Design review of a nanobody against the putative integrase of prophage CP-933C

The starting design was a 120-residue nanobody (VHH), modelled with all three CDRs and part of its framework against the putative integrase of prophage CP-933C from Xenorhabdus bovienii.

Target sequence: MAAELNKLSDKKLKALHGKERNVIEFFADGAGLSAKASKVGGISWVFTYRLDGKKLNRLTIGRYPDMPLKQARETRDKCRNWLSSGKDPKLQFNLAMQESLKPVTVKDSIEYWVMYSIR

Starting design: QVQLQESGGGLVQAGGSLRLSCAASGSSLSNYAMGWYRQAPGKEREFVAGIVFDEDTFYADSVKGRFTISRDNDTVYLQMNSLKPEDTAVYYCAAIDVGTILSGSSFAYWGQGTQVTVSS

Structure prediction before any mutation:
């Protein structure tokens, strides 16, 4: 059961990173998460899913190594929680990009005011 | 610490084009979503366009078909065609950490803005 999840390892990702190839390749981790290896050796994290069981959708959620494997898996699990609630993960990203940014803590409010005030 | 610098603004006649650029310094933006926002005098800041890495793009309805966001490493661009007087605003670049988007936090880095003025 767990063998169909978490198929990737840091060792495998290090071996893939920076390696040129003739075609783009996808290396599955499970539950919709894959490492997409570009022709020039870049690695991006891709979440692949179906909405309503129909069209295949793909969402890039981060890049290795700046987003490590653990964080990529957490992001995949968040996306799957959205799917289980009937929410499209790509639409959730779009909605977040369209919303005005607001502080969620006192620290965030101070940083926002400093940025805004130096204009 | 990420610092963003917009450029490419200016005065243009209606129907014309401009290309805005946003250059990052201080840190790599490889795990950031990038966006363009604008604010006209007396109005709230509004989303214009966003790009998640180099694949997923999003646009406000008011600019679809006219504006194109693109990205080359740590530089993001906004190609603005068929400009209208209604597009007059200060345009801001933003870098939004992917974790911020996914956690519901509203933390982002903002540029200082570049003025776009479209005359009739």

Numbering runs sequentially along each chain and follows no antibody scheme. All structures were computed, and each effect was judged by comparing predicted interfaces, so nothing here was measured.

CDR2 lay along a target strand, with binder Phe53 against target Thr60 through Arg63. Binder Asp54, Glu55 and Asp56 formed salt bridges with target Arg63, Lys36 and Lys90, respectively, while CDR1 met the region around target Asp66. In CDR3, Ile96, Val98, Ile101 and Leu102 covered a hydrophobic helical surface made of target Trp82, Phe93, Ala96 and Met97. From the framework, Tyr37, Phe47 and Trp110 reached target Met97, Gln98 and Leu101.

1. The D54E substitution was predicted to spare affinity for the target. Binder Asp54 in CDR2 had formed a salt bridge with target Arg63, and the longer glutamate kept it, although binder Ile96 lost contact with target Met97. Extending the same charge apparently added little, and the starting design was kept.

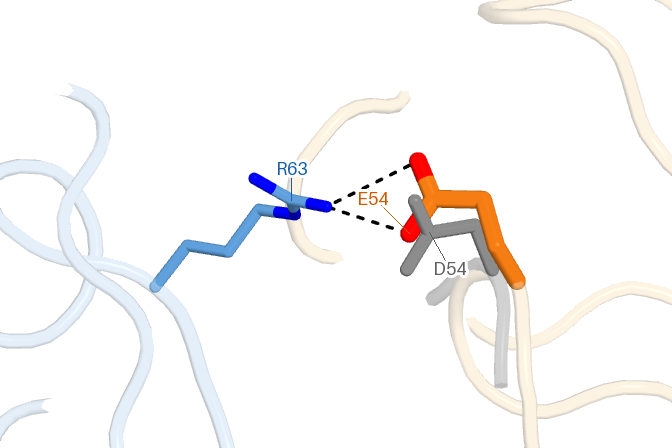
D54E is shown beside target Arg63, with the old side chain gray, the new one orange and the target blue. In every panel, a dashed line is a polar contact in that particular model; the description keeps to bonds found in a majority of the models.

2. With D56L/G99M made, predicted recognition of the target improved. In CDR2, Leu56 exchanged the aspartate's salt bridge to target Lys90 and hydrogen bond to the Thr60 backbone for packing against Leu59 and Lys90. In CDR3, Met99 reached target Gln71 and Glu74, where glycine had made no lasting contact. The pose shifted, and added nonpolar contact plausibly helped, but neither substitution was tested alone. Both were carried forward.

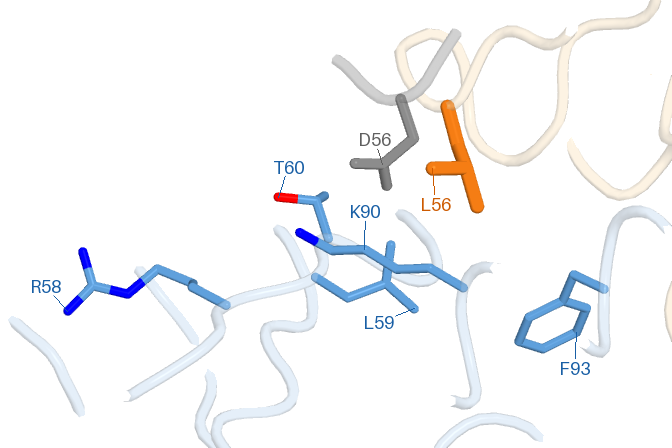
D56L is shown among target Arg58, Leu59, Thr60, Lys90 and Phe93.

3. A33Y, compared with the best design so far, produced looser predicted binding. Tyr33 in CDR1 rested on target Met97, just as alanine had. The binder shifted, moving CDR1 toward target Arg63 while binder Phe53 lost target Phe93 and binder Met99 lost target Glu74. The ring may have been too bulky to fit without displacing its neighbours, and Ala33 stayed.

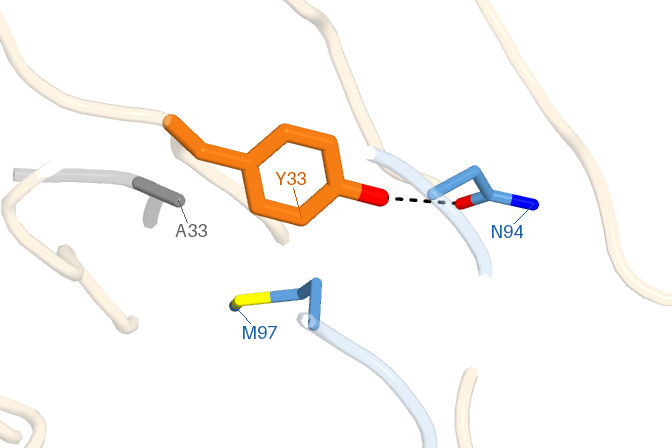
A33Y is shown beside target Asn94 and Met97.

4. The F53W/F58L variant was predicted to be a far worse binder than the best design so far. In CDR2, Phe53 had lain against target Thr60, Ile61 and Phe93, and Phe58 against target Asn94. The variant could not be placed reliably on the target, so no new contacts explained the loss or divided it between the larger ring and the missing one. Both substitutions were dropped.

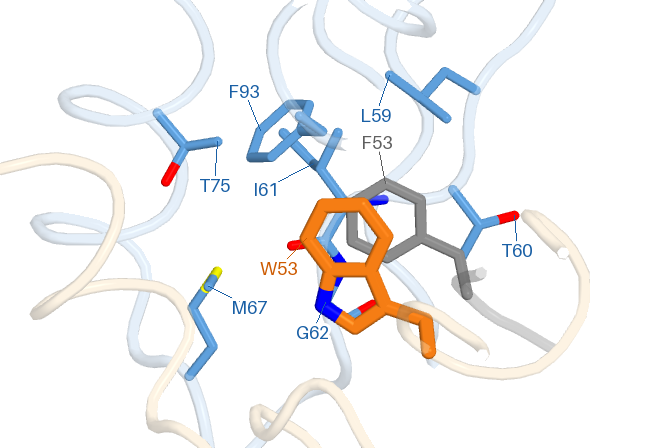
F53W is shown with target Leu59 through Gly62, Met67, Thr75 and Phe93.

5. Computed affinity following D54E/L56Q turned out about unchanged. Binder Glu54 kept the salt bridge to target Arg63, while binder Gln56 replaced the leucine's packing with a hydrogen bond to the target Thr60 backbone, in a shifted pose. This suggested that a polar contact could stand in for a nonpolar one at position 56. Neither substitution was kept.

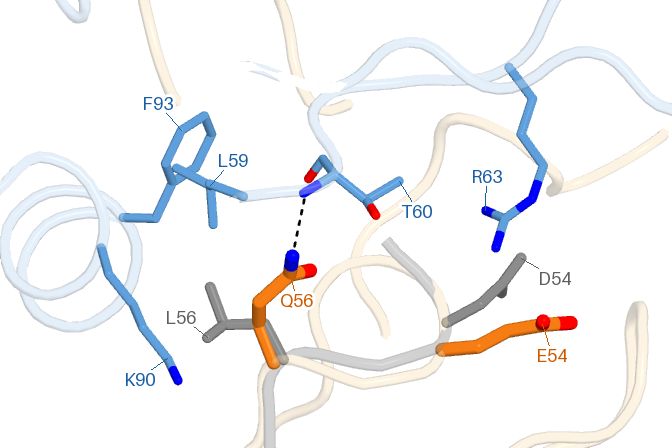
L56Q and D54E are shown with target Leu59, Thr60, Arg63, Lys90 and Phe93.

6. The S106G substitution left modelled affinity essentially intact. Ser106 in CDR3 had only grazed target Glu99 and Ser100, and glycine made no persistent contact. In this pose the serine seemed to have little to lose, and the best design so far stood.

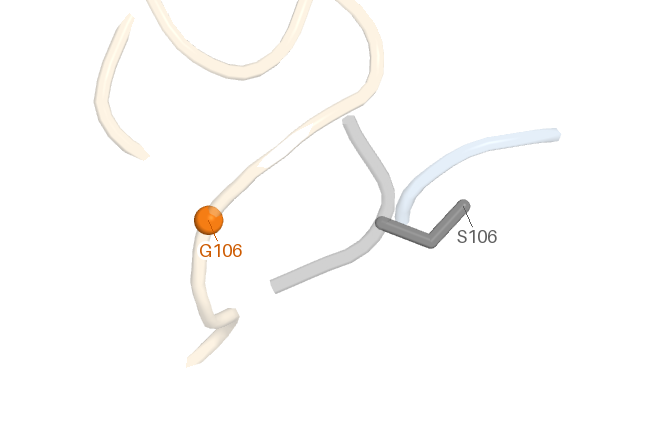
S106G is shown with the old binder laid onto the new pose and no target residue near enough to draw.

7. Once G50Y/L102T was made, predicted recognition of the target deteriorated. Tyr50 in CDR2 gained hydrogen bonds to target Asn94 and packing against Met97 and Gln98, where glycine had scarcely reached Met97. In CDR3, Leu102 had touched target Thr75, Lys78, Trp82 and Phe93, but threonine retained only Thr75. The pose also moved, separating binder Phe53 from target Phe93. Either substitution could have been responsible, and both were discarded.

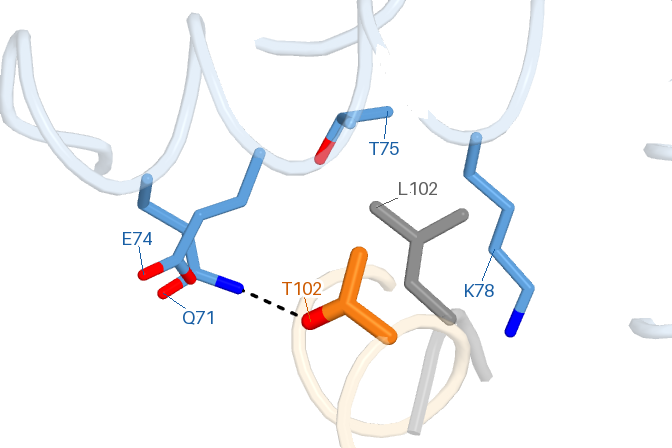
L102T is shown with target Gln71, Glu74, Thr75 and Lys78, the old binder laid onto the new pose.

8. F58K, set against the best design so far, produced much looser predicted binding. Phe58 in CDR2 had rested on target Asn94, and with lysine there the model found no dependable binding arrangement. A flexible, charged chain may have been a poor replacement for a flat ring against this helix. Phe58 was retained.

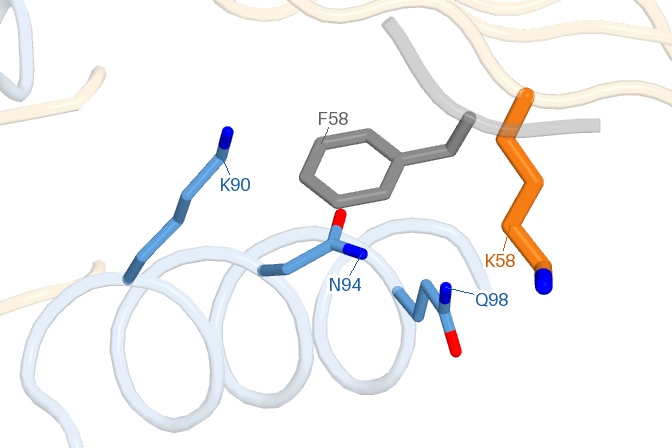
F58K is shown with target Lys90, Asn94 and Gln98.

9. The F58R variant was modelled as a far worse binder than the best design so far. Its position on the target was also uncertain, leaving no contacts to compare with the packing of binder Phe58 on target Asn94. Every variant lacking this ring had fared badly, which pointed to a need for aromatic packing, though positive charge near target Lys90 might also have hurt here. Arginine was not kept.

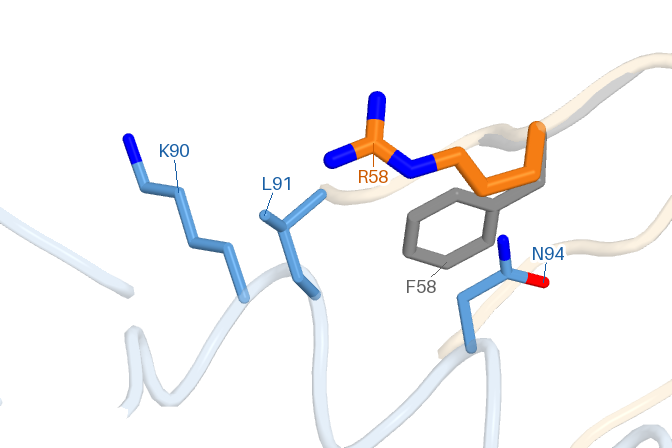
F58R is shown with target Lys90, Leu91 and Asn94, the variant laid onto the earlier design's pose.

10. Predicted affinity following I101L turned out higher. The new leucine in CDR3 sat on target Ala96 and Met97, as isoleucine had. Elsewhere, binder Phe58 gained target Phe93 and binder Ile96 lost target Ser100. Moving the side-chain branch outward may have improved the fit against the helix, although the contacts explained little of the gain. I101L was carried forward.

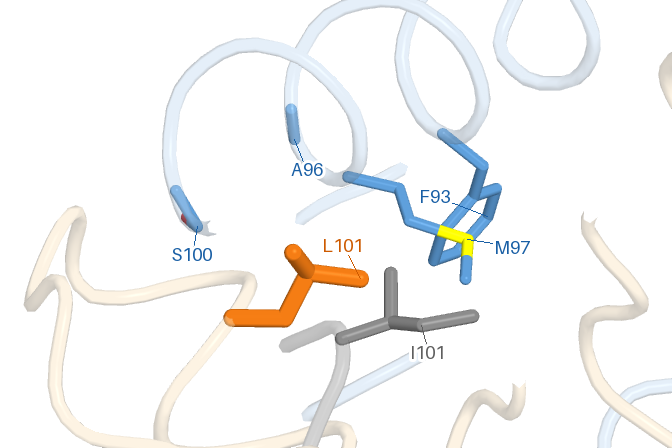
I101L is shown with target Phe93, Ala96, Met97 and Ser100.

11. The F53Y substitution was predicted to compromise affinity. Binder Phe53 had contacted target Thr60, Ile61 and Phe93, whereas tyrosine lay on Ile61 and Gly62. The shifted pose gained hydrogen bonds elsewhere but lost packing on target Asp66, Thr75 and Pro103. The added hydroxyl showed no hydrogen bond to the target and probably suited this largely nonpolar site poorly. Phe53 stayed.

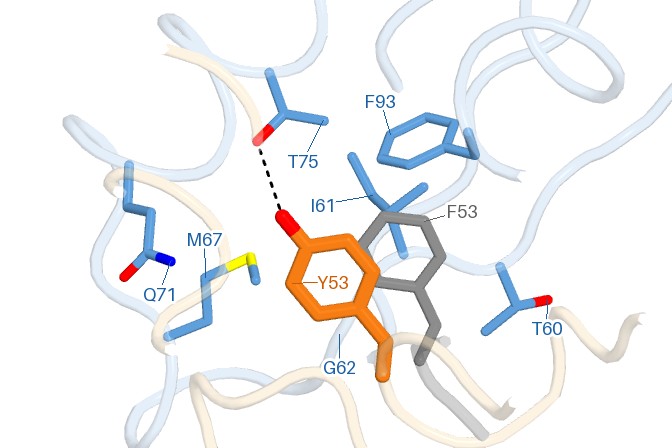
F53Y is shown with target Thr60, Ile61, Gly62, Met67, Gln71, Thr75 and Phe93.

12. When D54I was made, computed recognition of the target improved. Binder Ile54 gave up the salt bridge to target Arg63, packed against Thr60, Gly62 and Arg63, and formed a main-chain hydrogen bond with the Thr60 backbone. As the pose shifted, CDR1 lost contacts with target Asp66, while binder Tyr37, Phe47 and Val52 gained contacts with target Met97. A beta-branched residue lying close along the strand was apparently worth more than either acid's charge pairing. D54I was carried forward.

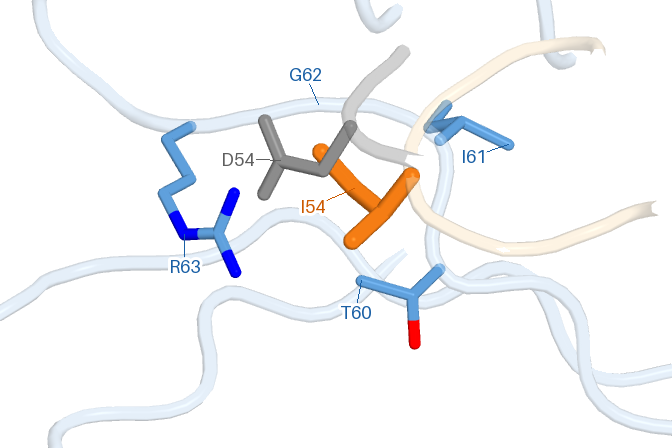
D54I is shown along target Thr60, Ile61, Gly62 and Arg63.

13. F53V/A108E, compared with the best design so far, gave far looser modelled binding. Binder Val53 touched target Ile61 and Gly62 but no longer reached Thr75 or Phe93. Ala108 in CDR3 had packed against target Leu101 and paired its backbone with those of target Lys102 and Val104, whereas glutamate held no stable contact. The binder moved, and its Ile54 lost the backbone bond to target Thr60. With both regions disrupted, the cause could not be assigned, and neither substitution was kept.

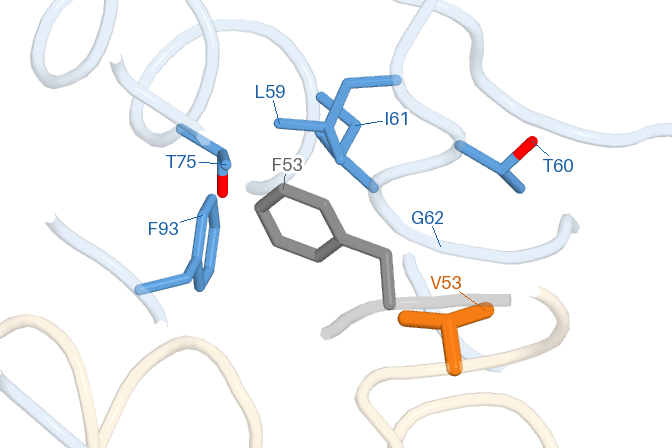
F53V is shown with target Leu59 through Gly62, Thr75 and Phe93.

14. The S30F/S106G variant was predicted to bind worse than the best design so far. Position 30 in CDR1 remained marginal, brushing target Arg63 instead of Asp66. Binder Ser106 had by now acquired a backbone hydrogen bond with target Lys102, which disappeared in the shifted pose, leaving glycine skimming target Trp113. Glycine's flexibility, harmless earlier, may have become costly once this segment was paired, though S30F could also have contributed. Both were dropped.

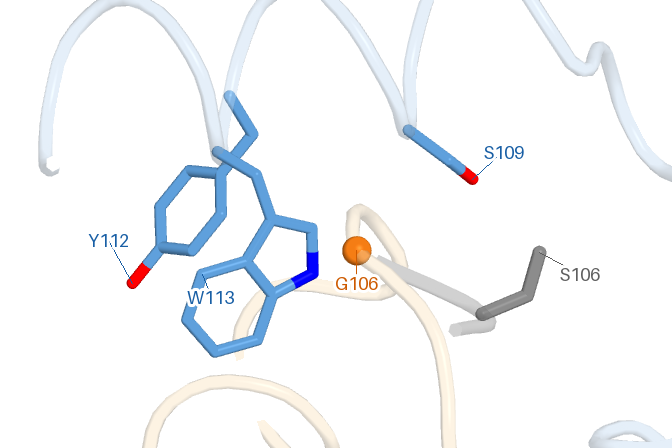
S106G is shown with target Ser109, Tyr112 and Trp113, the old binder laid onto the new pose.

15. Expected affinity following S103N came out about the same. Ser103 in CDR3 had no consistent partner, while asparagine formed a hydrogen bond with target Lys78. Binder Leu101 lost its contact with target Met97, and binder Phe107 lost target Val104, perhaps cancelling the benefit. The substitution was not adopted.

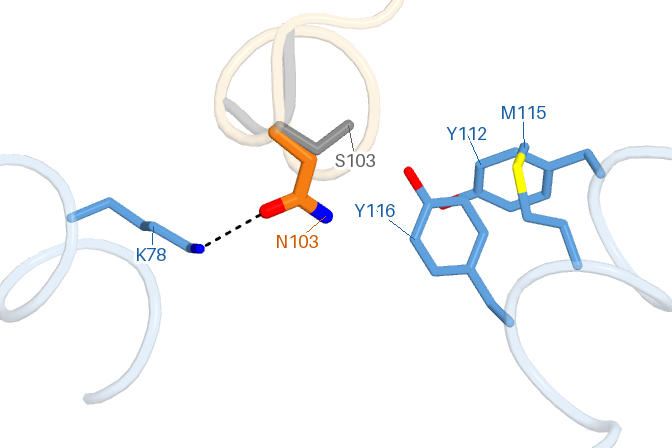
S103N is shown with target Lys78, Tyr112, Met115 and Tyr116.

16. The L102E/S103H substitutions boosted predicted affinity. Binder Leu102 had packed against target Thr75, Lys78, Trp82 and Phe93, yet Glu102 only brushed Lys78, Trp82, Ala96 and Glu99. Binder His103 lightly touched target Ala96 and Glu99. Target Lys78, previously bonded to the backbone of binder residue 102, now bonded to the backbones of binder Met99 and Leu101. Better seating of the loop around that lysine, perhaps aided by the negative charge, was one possible explanation, but neither substitution was isolated. Both were carried forward.

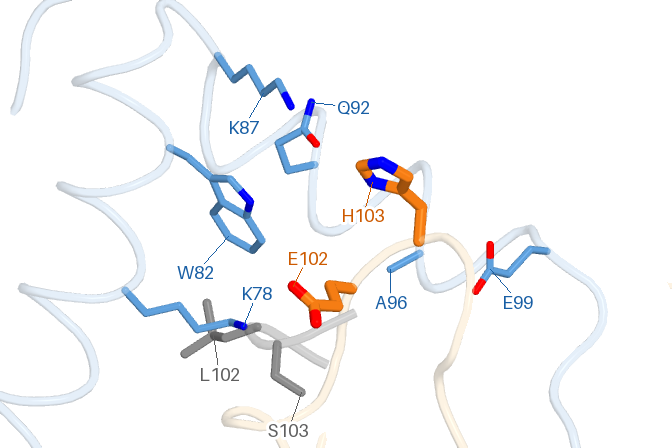
L102E and S103H are shown with target Lys78, Trp82, Lys87, Gln92, Ala96 and Glu99, the old binder laid onto the new pose.

17. With F107V made, modelled recognition of the target deteriorated. Phe107 in CDR3 had lain across target Lys102 and Val104, while valine made only glancing contact with target Ser100. Target Leu101 lost binder Ile96 and gained binder Arg45. Valine was probably too short to cover this target loop, and Phe107 was retained.

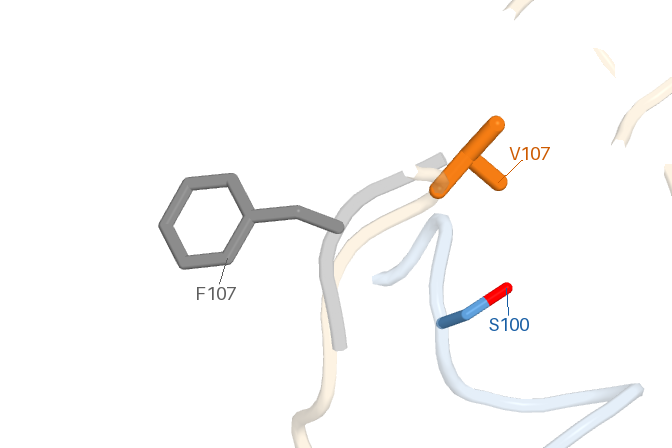
F107V is shown near target Ser100, the old binder laid onto the new pose.

18. I96Y/L101A, compared with the best design so far, produced looser predicted binding. In CDR3, Tyr96 kept the isoleucine's contacts with target Met97 and Leu101 and added Ala96. Binder Ala101 hardly reached target Ala96, losing the leucine's packing on Phe93, Ala96 and Met97 and its backbone bond to Lys78. Uncovering that hydrophobic patch was a plausible cost, although the tyrosine's bulk could not be excluded. Neither was kept.

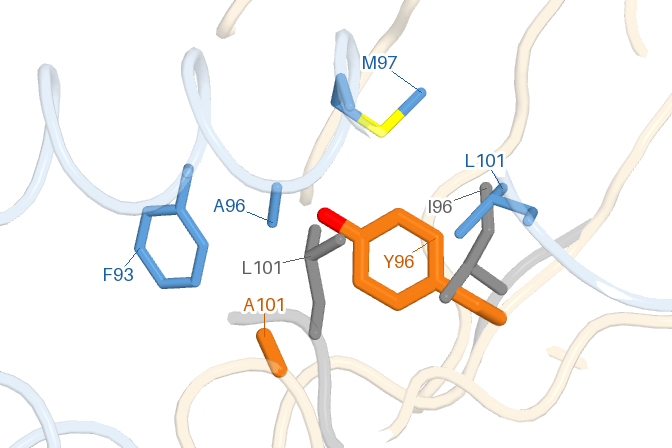
L101A and I96Y are shown with target Phe93, Ala96, Met97 and Leu101.

19. The E55D/S105T variant was predicted to be about as good a binder as the best design so far. Position 55 in CDR2 only skirted target Thr60 before and after, and position 105 in CDR3 did the same at target Glu99. Conservative changes at the interface edge seemed to matter little, and the design was left as it stood.

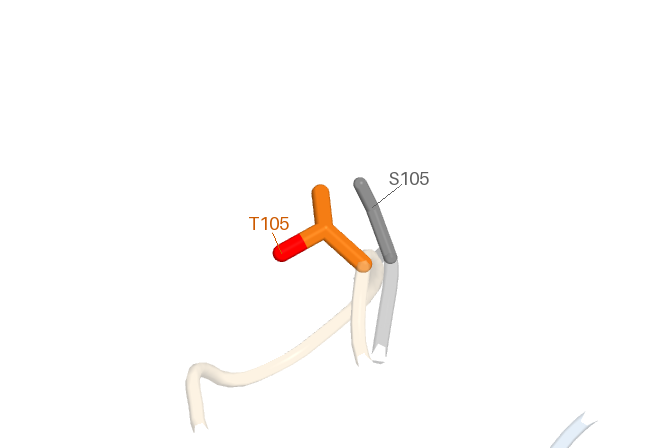
S105T is shown with no target residue close enough to draw.

The best design overall came from variant 16 and carried D54I/D56L/G99M/I101L/L102E/S103H. Its predicted binding was far better than that of the starting design, and its interface was modelled with confidence.

Final design: QVQLQESGGGLVQAGGSLRLSCAASGSSLSNYAMGWYRQAPGKEREFVAGIVFIELTFYADSVKGRFTISRDNDTVYLQMNSLKPEDTAVYYCAAIDVMTLEHGSSFAYWGQGTQVTVSS

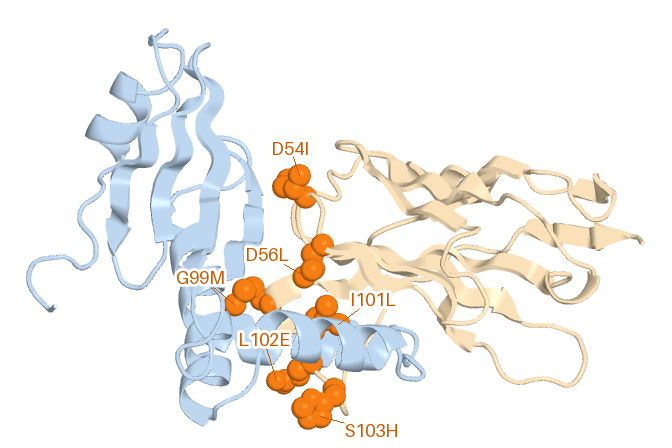
The whole final complex is shown with the target pale blue, the binder pale orange and the side chains that differ from the start as orange spheres.

The predictions favored a binder that covered target Phe93, Ala96 and Met97 with well-fitted hydrophobic side chains. Binder Phe47, Val52, Phe53, Leu56, Phe58, Ile96, Val98 and Leu101 shared that work, with phenylalanine preferred at 53 and 58 and leucine at 101. Along target Thr60 to Arg63, isoleucine at binder position 54 did better than an acid, and position 56 did not need its salt bridge either.

In CDR3, the predictions favored a loop that offered backbone hydrogen bonds to target Lys78 from Met99 and Leu101, with polar Glu102 and His103 alongside. Further on, binder Ser106 and the small Ala108 paired with the target backbone at Lys102 and Val104, and the ring of binder Phe107 covered the same stretch.

The predictions argued against positive charge at binder position 58, tyrosine at 33 or 53, and a small side chain at 107. On weaker evidence from paired substitutions, they also discouraged resizing Phe53, shrinking binder Leu101, or placing tyrosine at 50, glutamate at 108 or glycine at an already paired 106. Conservative changes at the rim, such as those at 55 and 105, offered no predicted gain.